# Mutating a nanobody against a putative gamma-glutamylcyclotransferase

Target, a putative gamma-glutamylcyclotransferase: MEQLFSYGTLRSKEVQMRLFNKTLTSTPDQLLGYKLKSLKIEEEFGMADYVVVVPSDNHEDTIHGVVFNVTTEDLAKVDLFESNAYRRVSVKLNSGITAWVYMES

Starting nanobody binder, numbered sequentially along the chain: EVQLQASGGGLVQAGGSLRLSCAASGSDILRYVMAWYRQSPGKERELVAKSWLDRTSYADSVKGRFTISNDAAKNTVDLQMNSLKPEDTAVYYCNARRVSLEGGRVSRDGVWGQGTQVTVSS

A model of the two together, with the target as the first chain:
């Protein structure tokens, strides 16, 4: 089992069912010292928009998300879906756990 | 690399219906925002409808008359066109643009299918 931190659409049960044919158990957690930068938030389902994880000058900034317990097969499905647009990196979360997160390549 | 084949065009009387189909090969449509565009003579290509998972969006000019649907098992995306009007006459194109999950990033460039002619007579 692997730990995956999600701040985006993977939190949707609809997305989980389509991608994994199951829903995933999650635990709330935080990524400290980062913030999400968005160019256009009014566009429906991310059309022409994207979110970039960037370091923050304010060390109290956090990204709120969830941690999934996932199989290596589940991770491979997400890797394939994300393609070369994002890379997986290992981070330490506020809870002290180590998890994967997808960041822009 | 995904390849797209559009079909289902033809000649139909105003008020009639047609169903366009876009078959994808080489990649799973789950990975793309699938869309139908159309182009009338002398006009720029315009978005008609787009779909990703259970999400859909329509141009104002076709809302209530057209329905986009996808079938993951057949790897197809269809456009059901009802209550057709002469102004719907155009070449219709299928389009696929890669999407990322976490960031919601959609590729600016995409893959286009060949067009299928729809002609609505008065």
């Amino acid at each position: 089992m692997e730990q995956l931190f999600s701040y985006g659409t993977l939190r949707s049960k609809e997305v989980q069912m389509r991608l994994f044919n199951k829903t995933l158990t999650s635990t709330p957690d935080q990524l400290l010292g980062y913030k999400l930068k968005s160019l256009k938030i009014e566009e429906e389902f991310g059309m022409a928009d994207y979110v970039v994880v960037v370091p923050s000058d304010n060390h109290e900034d956090t990204i709120h998300g969830v941690v999934f317990n996932v199989t290596t097969e589940d991770l491979a499905k997400v890797d394939l879906f994300e393609s070369n647009a994002y890379r997986r990196v290992s981070v330490k979360l506020n809870s002290g756990i180590t998890a994967w997160v997808y960041m822009e390549s | 690399e995904v390849q797209l084949q559009a079909s289902g065009g033809g000649l139909v009387q105003a008020g009639g219906s047609l169903r366009l189909s876009c078959a994808a090969s080489g990649s799973d449509i789950l990975r793309y925002v699938m869309a139908w565009y159309r182009q009338s003579p002398g006009k720029e290509r315009e978005l008609v409808a787009k779909s990703w998972l259970d999400r859909t969006s329509y141009a104002d000019s076709v809302k209530g008359r057209f329905t986009i649907s996808n079938d993951a098992a057949k790897n197809t995306v269809d456009l059901q066109m009802n209550s057709l009007k002469p102004e719907d006459t155009a070449v219709y194109y299928c389009n696929a643009r890669r999407v990322s999950l976490e960031g919601g990033r959609v590729s600016r460039d995409g893959v286009w299918g060949q067009g299928t002619q729809v002609t609505v007579s008065s």

All structures and binding effects described here come from computation rather than measurement.

1. How do p.Gly103Glu and p.Val106Ala change binding? In the binder's CDR3, Gly103 makes a backbone-to-backbone hydrogen bond with target Val51, while Val106 has no steady contact. The pair erodes predicted binding and is dropped. The variant finds no reliable pose, perhaps because the backbone pairing needs glycine's small size, though the two mutations are not tested apart.

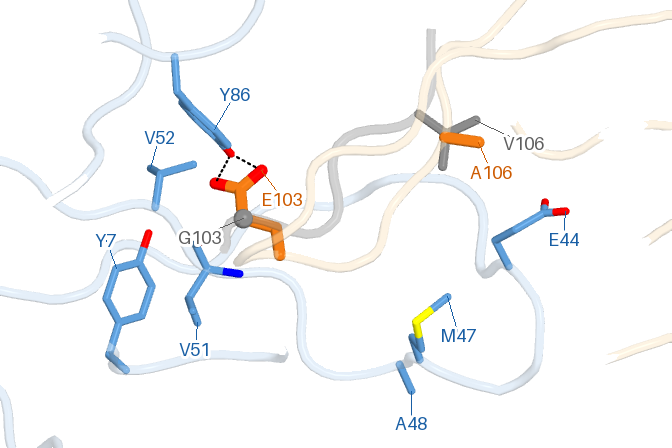
The sites of p.Gly103Glu and p.Val106Ala, with old side chains gray, new ones orange, and target residues including Tyr7, Val51 and Tyr86 blue. The close-ups each come from a single predicted structure, whose polar contacts are dashed; the discussion ignores those that don't recur across predictions.

2. Is binding worse or better with p.Leu53Asp and p.Leu101Phe? Binder Leu53 in CDR2 rests against target Val15 and Arg18; binder Leu101 in CDR3 touches target Phe81 and hydrogen-bonds through its backbone to Thr9 and Glu82. Predicted binding is worse, and the starting design stays. No clear placement emerges. A charge beside target Val15 or a bulky ring beside Phe81 could be responsible.

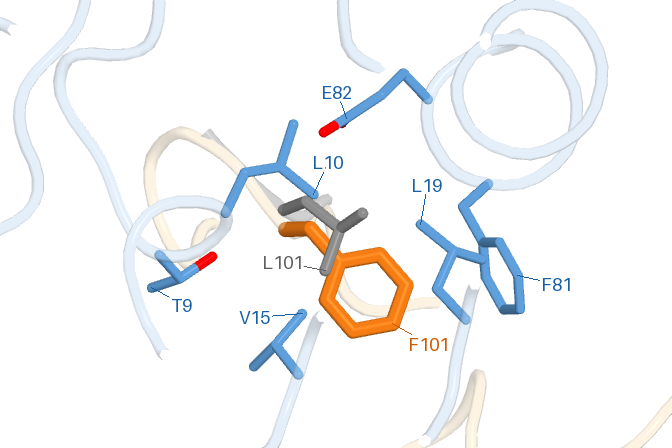
Binder p.Leu101Phe with target Thr9, Leu10, Phe81 and Glu82.

3. Is it true that p.Val33Leu and p.Leu101Lys would leave binding unaffected? Binder Val33 in CDR1 meets target Phe45 and Met47, and binder Leu101 lies against target Phe81. No, binding is predicted to drop, and neither is kept. The new contacts are uncertain, but burying lysine's charge where leucine sits would plausibly be costly.

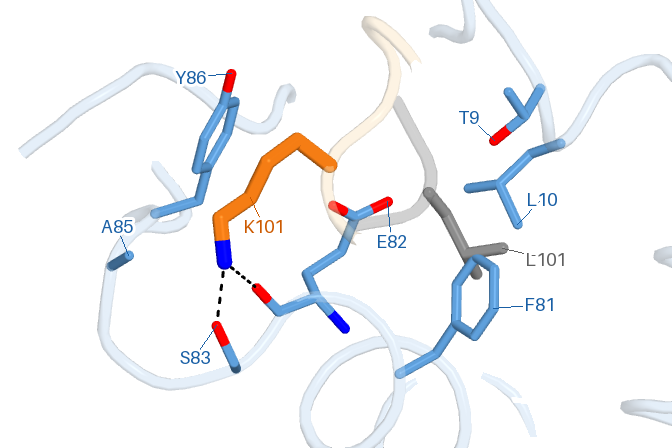
Binder p.Leu101Lys with target Thr9, Phe81, Glu82 and Tyr86.

4. How do p.Arg98Trp and p.Leu101Tyr alter the interaction? In CDR3, Arg98 hydrogen-bonds to target Ser83, and Leu101 engages target Thr9, Phe81 and Glu82. The modelled interaction is diminished, so both are discarded. The complex is poorly defined. Tyrosine, like phenylalanine, may be too large at binder position 101, although the tryptophan could also contribute.

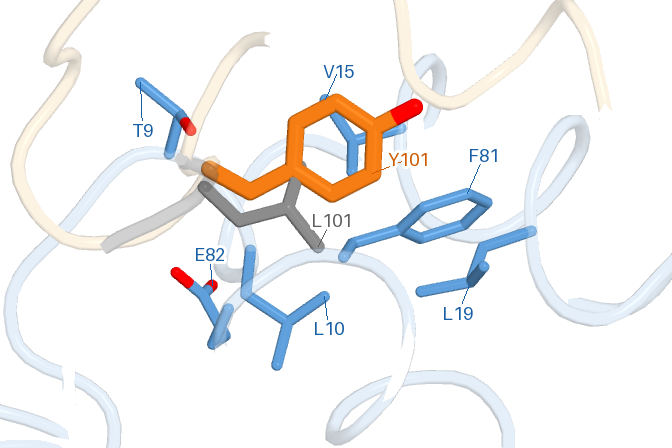
Binder p.Leu101Tyr with target Leu10, Val15, Leu19 and Phe81.

5. Do p.Arg55Ala, p.Gly104Thr and p.Arg105Asn reduce affinity? Binder Arg55 in CDR2 touches target Phe45. In CDR3, Gly104 has no steady partner, while Arg105 lies on target Tyr50 and forms a salt bridge with target Glu104. Yes, predicted affinity seems to decrease, and the set is dropped. No dependable pose remains, possibly because shorter, neutral side chains cannot replace the arginines' reach and charge.

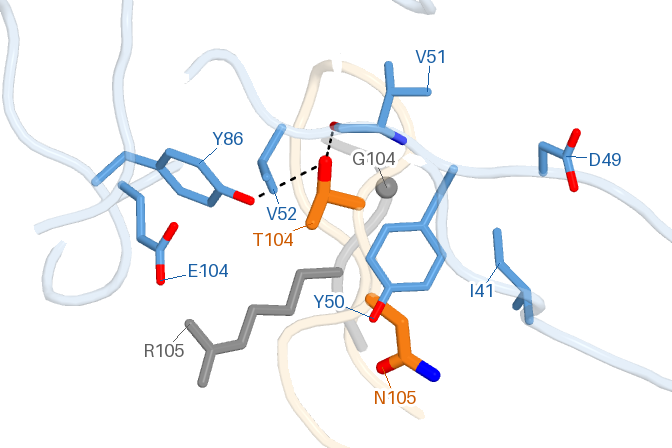
Binder p.Gly104Thr and p.Arg105Asn with target Tyr50, Tyr86 and Glu104.

6. Would a variant with p.Leu30Ile, p.Val33Ile and p.Ser57Tyr lose grip on the target? In CDR1, Leu30 touches target Arg18, Leu19 and Phe81, and Val33 touches target Phe45 and Met47; Ser57 in CDR2 has no regular contact. No, its predicted grip stays about the same, and the starting design remains the best design so far. Binder Ile30 keeps target Arg18 and Phe81, binder Ile33 meets target Glu44 and Phe45, and binder Tyr57 and Trp52 reach target Phe45 and Thr9, respectively. These gains may be offset by losing binder Asp54's salt bridge to target Arg18 and binder Arg98's hydrogen bond to target Ser83.

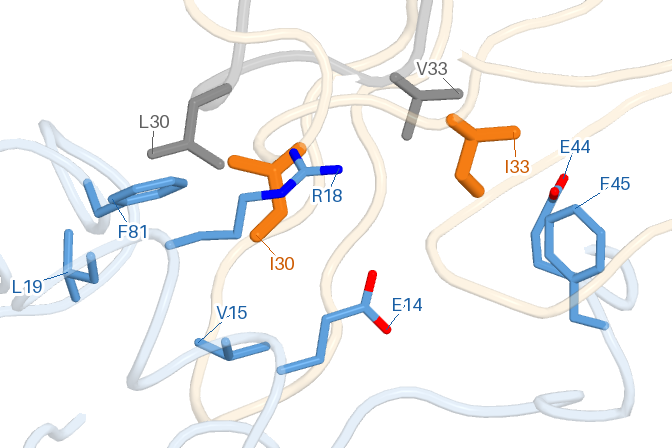
Binder p.Leu30Ile and p.Val33Ile with target Arg18, Glu44, Phe45 and Phe81.

7. How does p.Arg55Leu change binding, given that binder Arg55 leans on target Phe45? It erodes predicted binding and is not kept. The binder has no settled position. Because this mutation comes alone, it suggests that hydrophobicity is not enough here: arginine's length or its charged end, which can interact with aromatic rings, may matter.

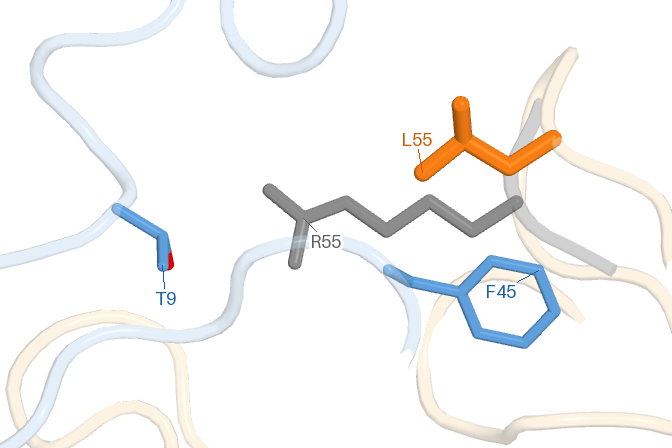
Binder p.Arg55Leu with target Thr9 and Phe45.

8. Is binding worse or better with p.Leu30Val and p.Leu101Thr? Both binder leucines touch target Phe81, and Leu30 also reaches target Arg18 and Leu19. It is predicted to be worse, so the leucines stay. The variant cannot be placed reliably. Both replacements are shorter and branch near the backbone, which may leave the hydrophobic patch underfilled.

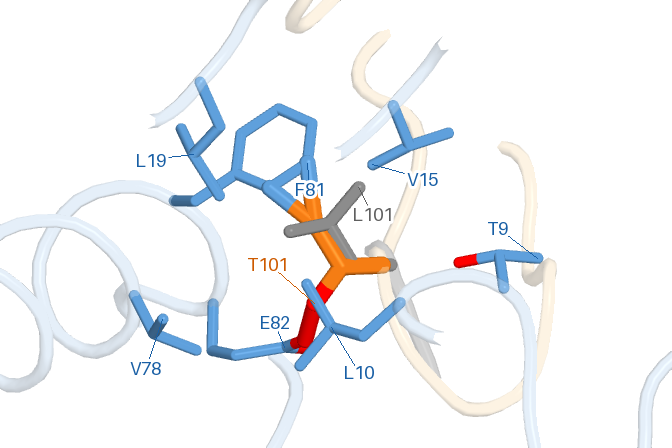
Binder p.Leu101Thr with target Leu10, Leu19, Val78 and Phe81.

9. Is it true that p.Arg31Ser and p.Arg55Val would leave binding unaffected? Binder Arg31 in CDR1 hydrogen-bonds to the backbone of target Leu80, and binder Arg55 contacts target Phe45. No, computed binding drops, and both are set aside. The new contacts are unresolved. Losing Arg55 might be enough, as in variant 7, so the serine's effect is unknown.

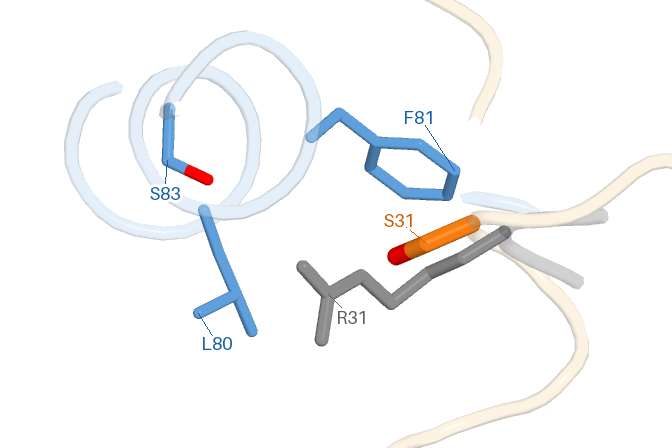
Binder p.Arg31Ser with target Leu80, Phe81 and Ser83.

10. How do p.Trp52Arg and p.Arg98Pro alter the interaction? Binder Trp52 in CDR2 sits against target Phe45 and Phe81, and binder Arg98 hydrogen-bonds to target Ser83. The predicted interaction is enhanced, making this the best design so far. Binder Arg52 only grazes target Thr9, and binder Pro98 has no steady contact, but the pose shifts. Binder Lys50 gains a salt bridge to target Glu43, and binder Leu47 and Ala72 meet target Glu44 and Arg18, respectively. Binder Leu53 and Asp54 let go of target Arg18, and Asp54 also leaves the like-charged target Glu14. The benefit probably comes from this reseating, perhaps helped by proline stiffening CDR3, but neither mutation can take sole credit.

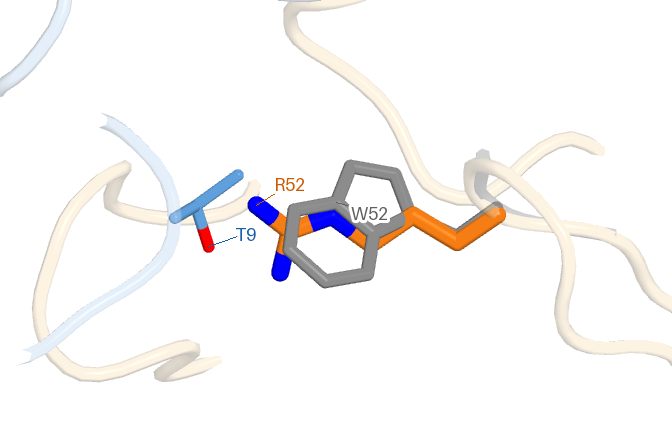
Binder p.Trp52Arg with target Thr9, the earlier binder laid onto the variant's pose.

11. Do p.Leu30Val and p.Arg31Lys reduce affinity? Binder Leu30 now touches target Arg18 and Phe81, while binder Arg31 touches target Phe81 and hydrogen-bonds to the Leu80 backbone. Yes, predicted affinity seems to decrease sharply, and neither is carried forward. No convincing pose is found. Shortening both neighbours may weaken CDR1's hold around target Phe81.

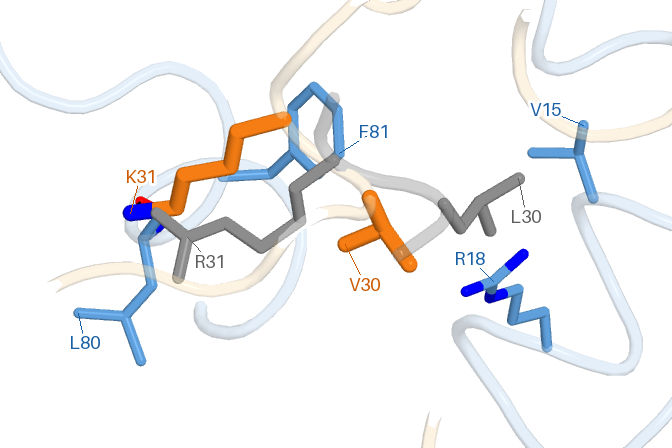
Binder p.Leu30Val and p.Arg31Lys with target Val15, Arg18, Leu80 and Phe81.

12. Would a variant with p.Arg31Lys, p.Leu53Phe and p.Gly110Ser lose grip? Binder Arg31 contacts target Leu80 and Phe81, binder Leu53 touches target Val15, and Gly110 in CDR3 has no steady partner. No, its predicted grip tightens, and it becomes the best design so far. Binder Lys31 keeps only target Phe81, binder Phe53 spreads over target Thr9, Glu14 and Val15, and binder Ser110 makes no lasting contact. The pose shifts again: binder Arg52 rests on and hydrogen-bonds to target Thr9, and binder Arg97 meets target Tyr50. The salt bridges from binder Lys50 and Arg97 to target Glu43 go, as does binder Leu47's contact with target Glu44. The broader ring may cover the target helix better, though its contribution is not isolated.

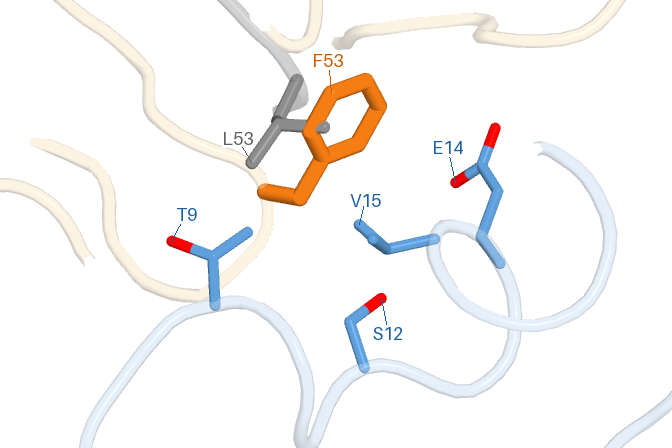
Binder p.Leu53Phe with target Thr9, Ser12, Glu14 and Val15.

13. How does p.Leu30Val alone change binding, with binder Leu30 now nestled among target Val15, Arg18 and Phe81? It severely erodes predicted binding, and leucine stays. The binder loses its defined placement. Valine is probably too short to span this patch; branching near the backbone is a less likely cause, since isoleucine is tolerated in variant 6. This mutation could also account for variant 11.

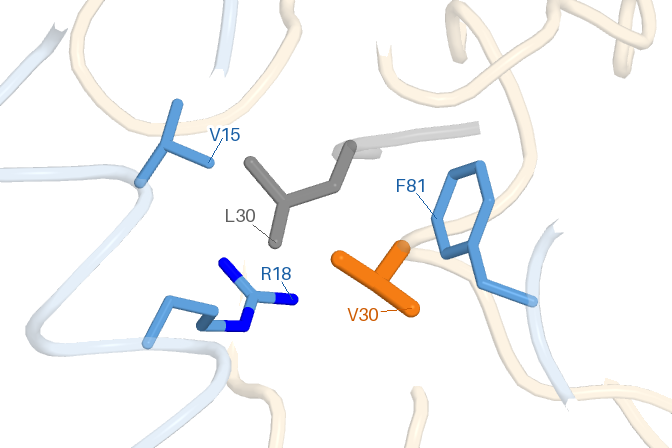
Binder p.Leu30Val with target Val15, Arg18 and Phe81.

14. Is binding worse or better with p.Gly104Ile, where the binder's glycine just brushes target Tyr50, Val51 and Tyr86? Predicted binding is far worse, and glycine is retained. No trustworthy complex emerges. A bulky side chain probably crowds these target strands or prevents a bend in CDR3 that glycine allows.

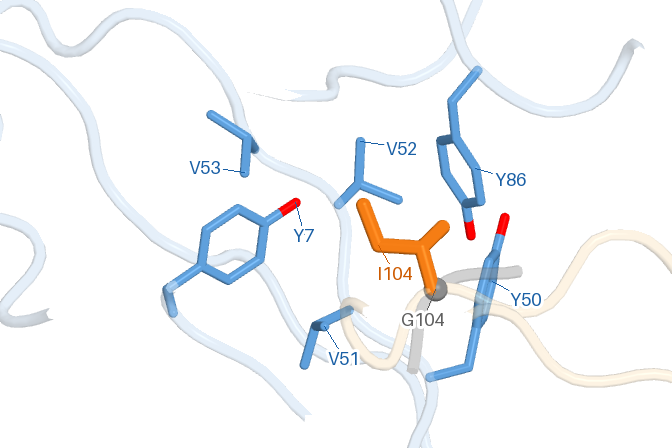
Binder p.Gly104Ile with target Tyr7, Tyr50, Val51 and Tyr86.

15. Is it true that p.Arg52Gly, p.Phe53Ile and p.Ser100Asn would leave binding unaffected? Binder Arg52 hydrogen-bonds to target Thr9, binder Phe53 covers target Thr9, Glu14 and Val15, and Ser100 in CDR3 touches target Tyr86. No, binding is predicted to drop steeply, and none is kept. The pose is uncertain. Stripping the CDR2 contacts around target Thr9 is a plausible cause, but the asparagine may contribute.

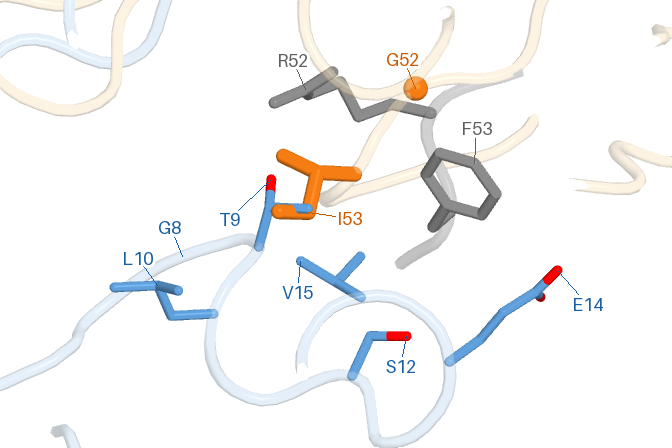
Binder p.Phe53Ile and p.Arg52Gly with target Thr9, Glu14 and Val15, the variant laid onto the earlier pose.

16. How do p.Lys31His and p.Arg97Val alter the interaction? Binder Lys31 lies on target Phe81, while Arg97 in CDR3 touches target Ala48 and Tyr50 and hydrogen-bonds to the Asp49 backbone. The computed interaction is greatly diminished, so both are dropped. New contacts cannot be assigned. Valine lacks arginine's reach and hydrogen-bonding side chain, which could explain the loss, though histidine's share is unknown.

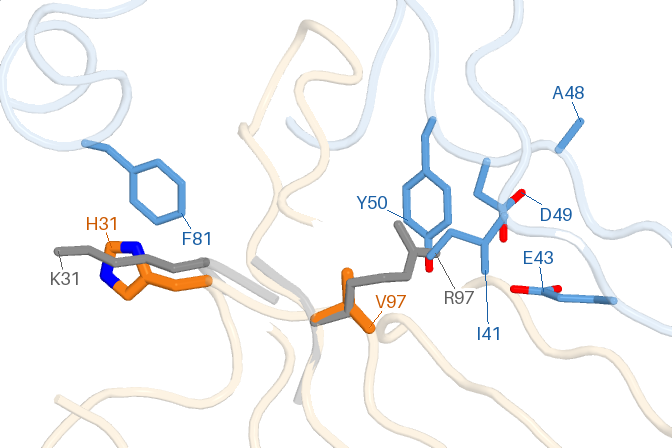
Binder p.Arg97Val and p.Lys31His with target Ala48, Asp49, Tyr50 and Phe81.

17. Does p.Arg108Glu, at a CDR3 position with no steady target contact, reduce affinity? No, predicted affinity seems to increase, giving a new best design so far. The glutamate has no steady partner either, so contacts do not explain the gain. Reversing the charge may suit this acidic target at longer range, or favor the loop's bound shape.

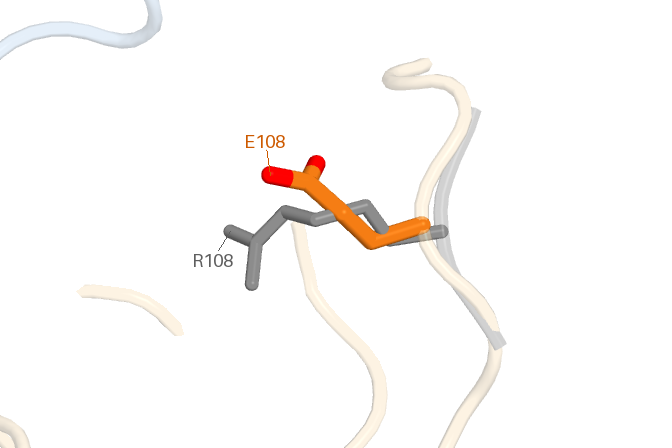
Binder p.Arg108Glu, with no target residue near enough to draw.

18. Would a variant with p.Lys31Arg, p.Arg52Trp and p.Phe53Leu lose grip? Binder Lys31 touches target Phe81, binder Arg52 touches target Thr9, and binder Phe53 touches target Glu14 and Val15. Yes, its predicted grip loosens greatly, and it is discarded. No clear binding mode remains, even though all three are the starting residues. Their value apparently depends on the rest of the binder and how it sits on the target.

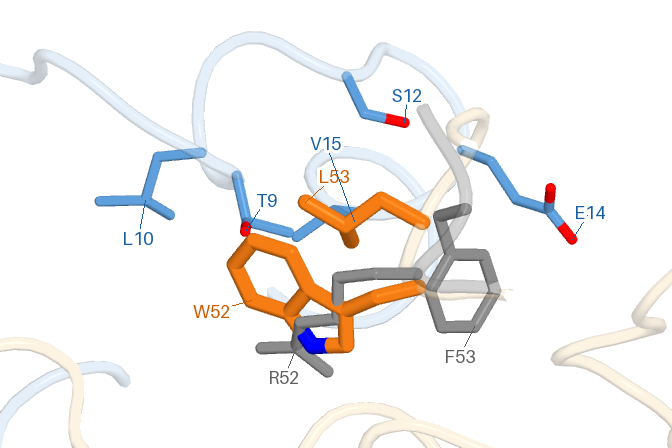
Binder p.Phe53Leu and p.Arg52Trp with target Thr9, Glu14 and Val15, the variant laid onto the earlier pose.

The best design overall is variant 17, which carries p.Arg31Lys, p.Trp52Arg, p.Leu53Phe, p.Arg98Pro, p.Arg108Glu and p.Gly110Ser. It is predicted to bind far better than the starting nanobody, and its interface is modelled with confidence.

Its sequence: EVQLQASGGGLVQAGGSLRLSCAASGSDILKYVMAWYRQSPGKERELVAKSRFDRTSYADSVKGRFTISNDAAKNTVDLQMNSLKPEDTAVYYCNARPVSLEGGRVSEDSVWGQGTQVTVSS

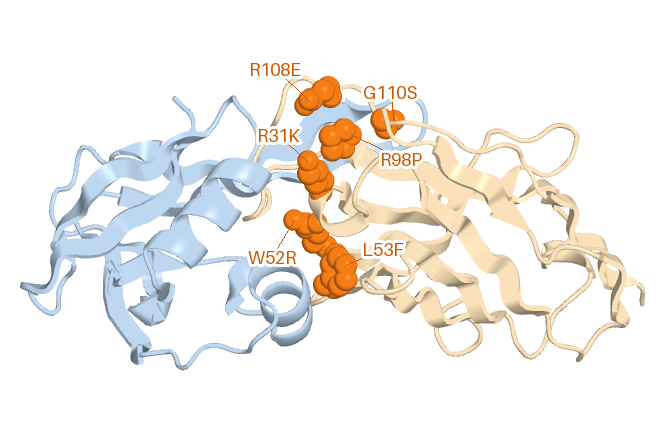
The whole final complex, with the target pale blue, the binder pale orange and side chains that differ from the start as orange spheres.

Against this target, the predictions favor a closely fitted CDR3. Binder Leu101 sits among target Leu10, Leu19 and Phe81, and binder Glu102, never mutated here, hydrogen-bonds to target Ser6 and the backbone from Tyr7 to Leu10. Glycine appears to suit binder positions 103 and 104 beside target Val51, with the long side chains of binder Arg97 and Arg105 lying against target Tyr50.

Around that loop, they favor a leucine-sized hydrophobic residue at binder position 30, facing target Val15, Arg18, Leu19 and Phe81. Binder Lys31, Arg52, Phe53 and Pro98 are favored in combination, and glutamate is preferred to arginine at binder position 108. In the final model, binder Asp28 and Lys50 add salt bridges to target Arg18 and Asp49, respectively, while framework residues Tyr37, Arg45 and Trp112 gather around target Phe45.

The predictions argue most directly against valine at binder position 30, a bulky residue at 104 and, in the starting pose, leucine at 55. Aromatic, charged or small polar replacements for binder Leu101, and valine in place of Arg97, also look best avoided, although each is tried only alongside another mutation.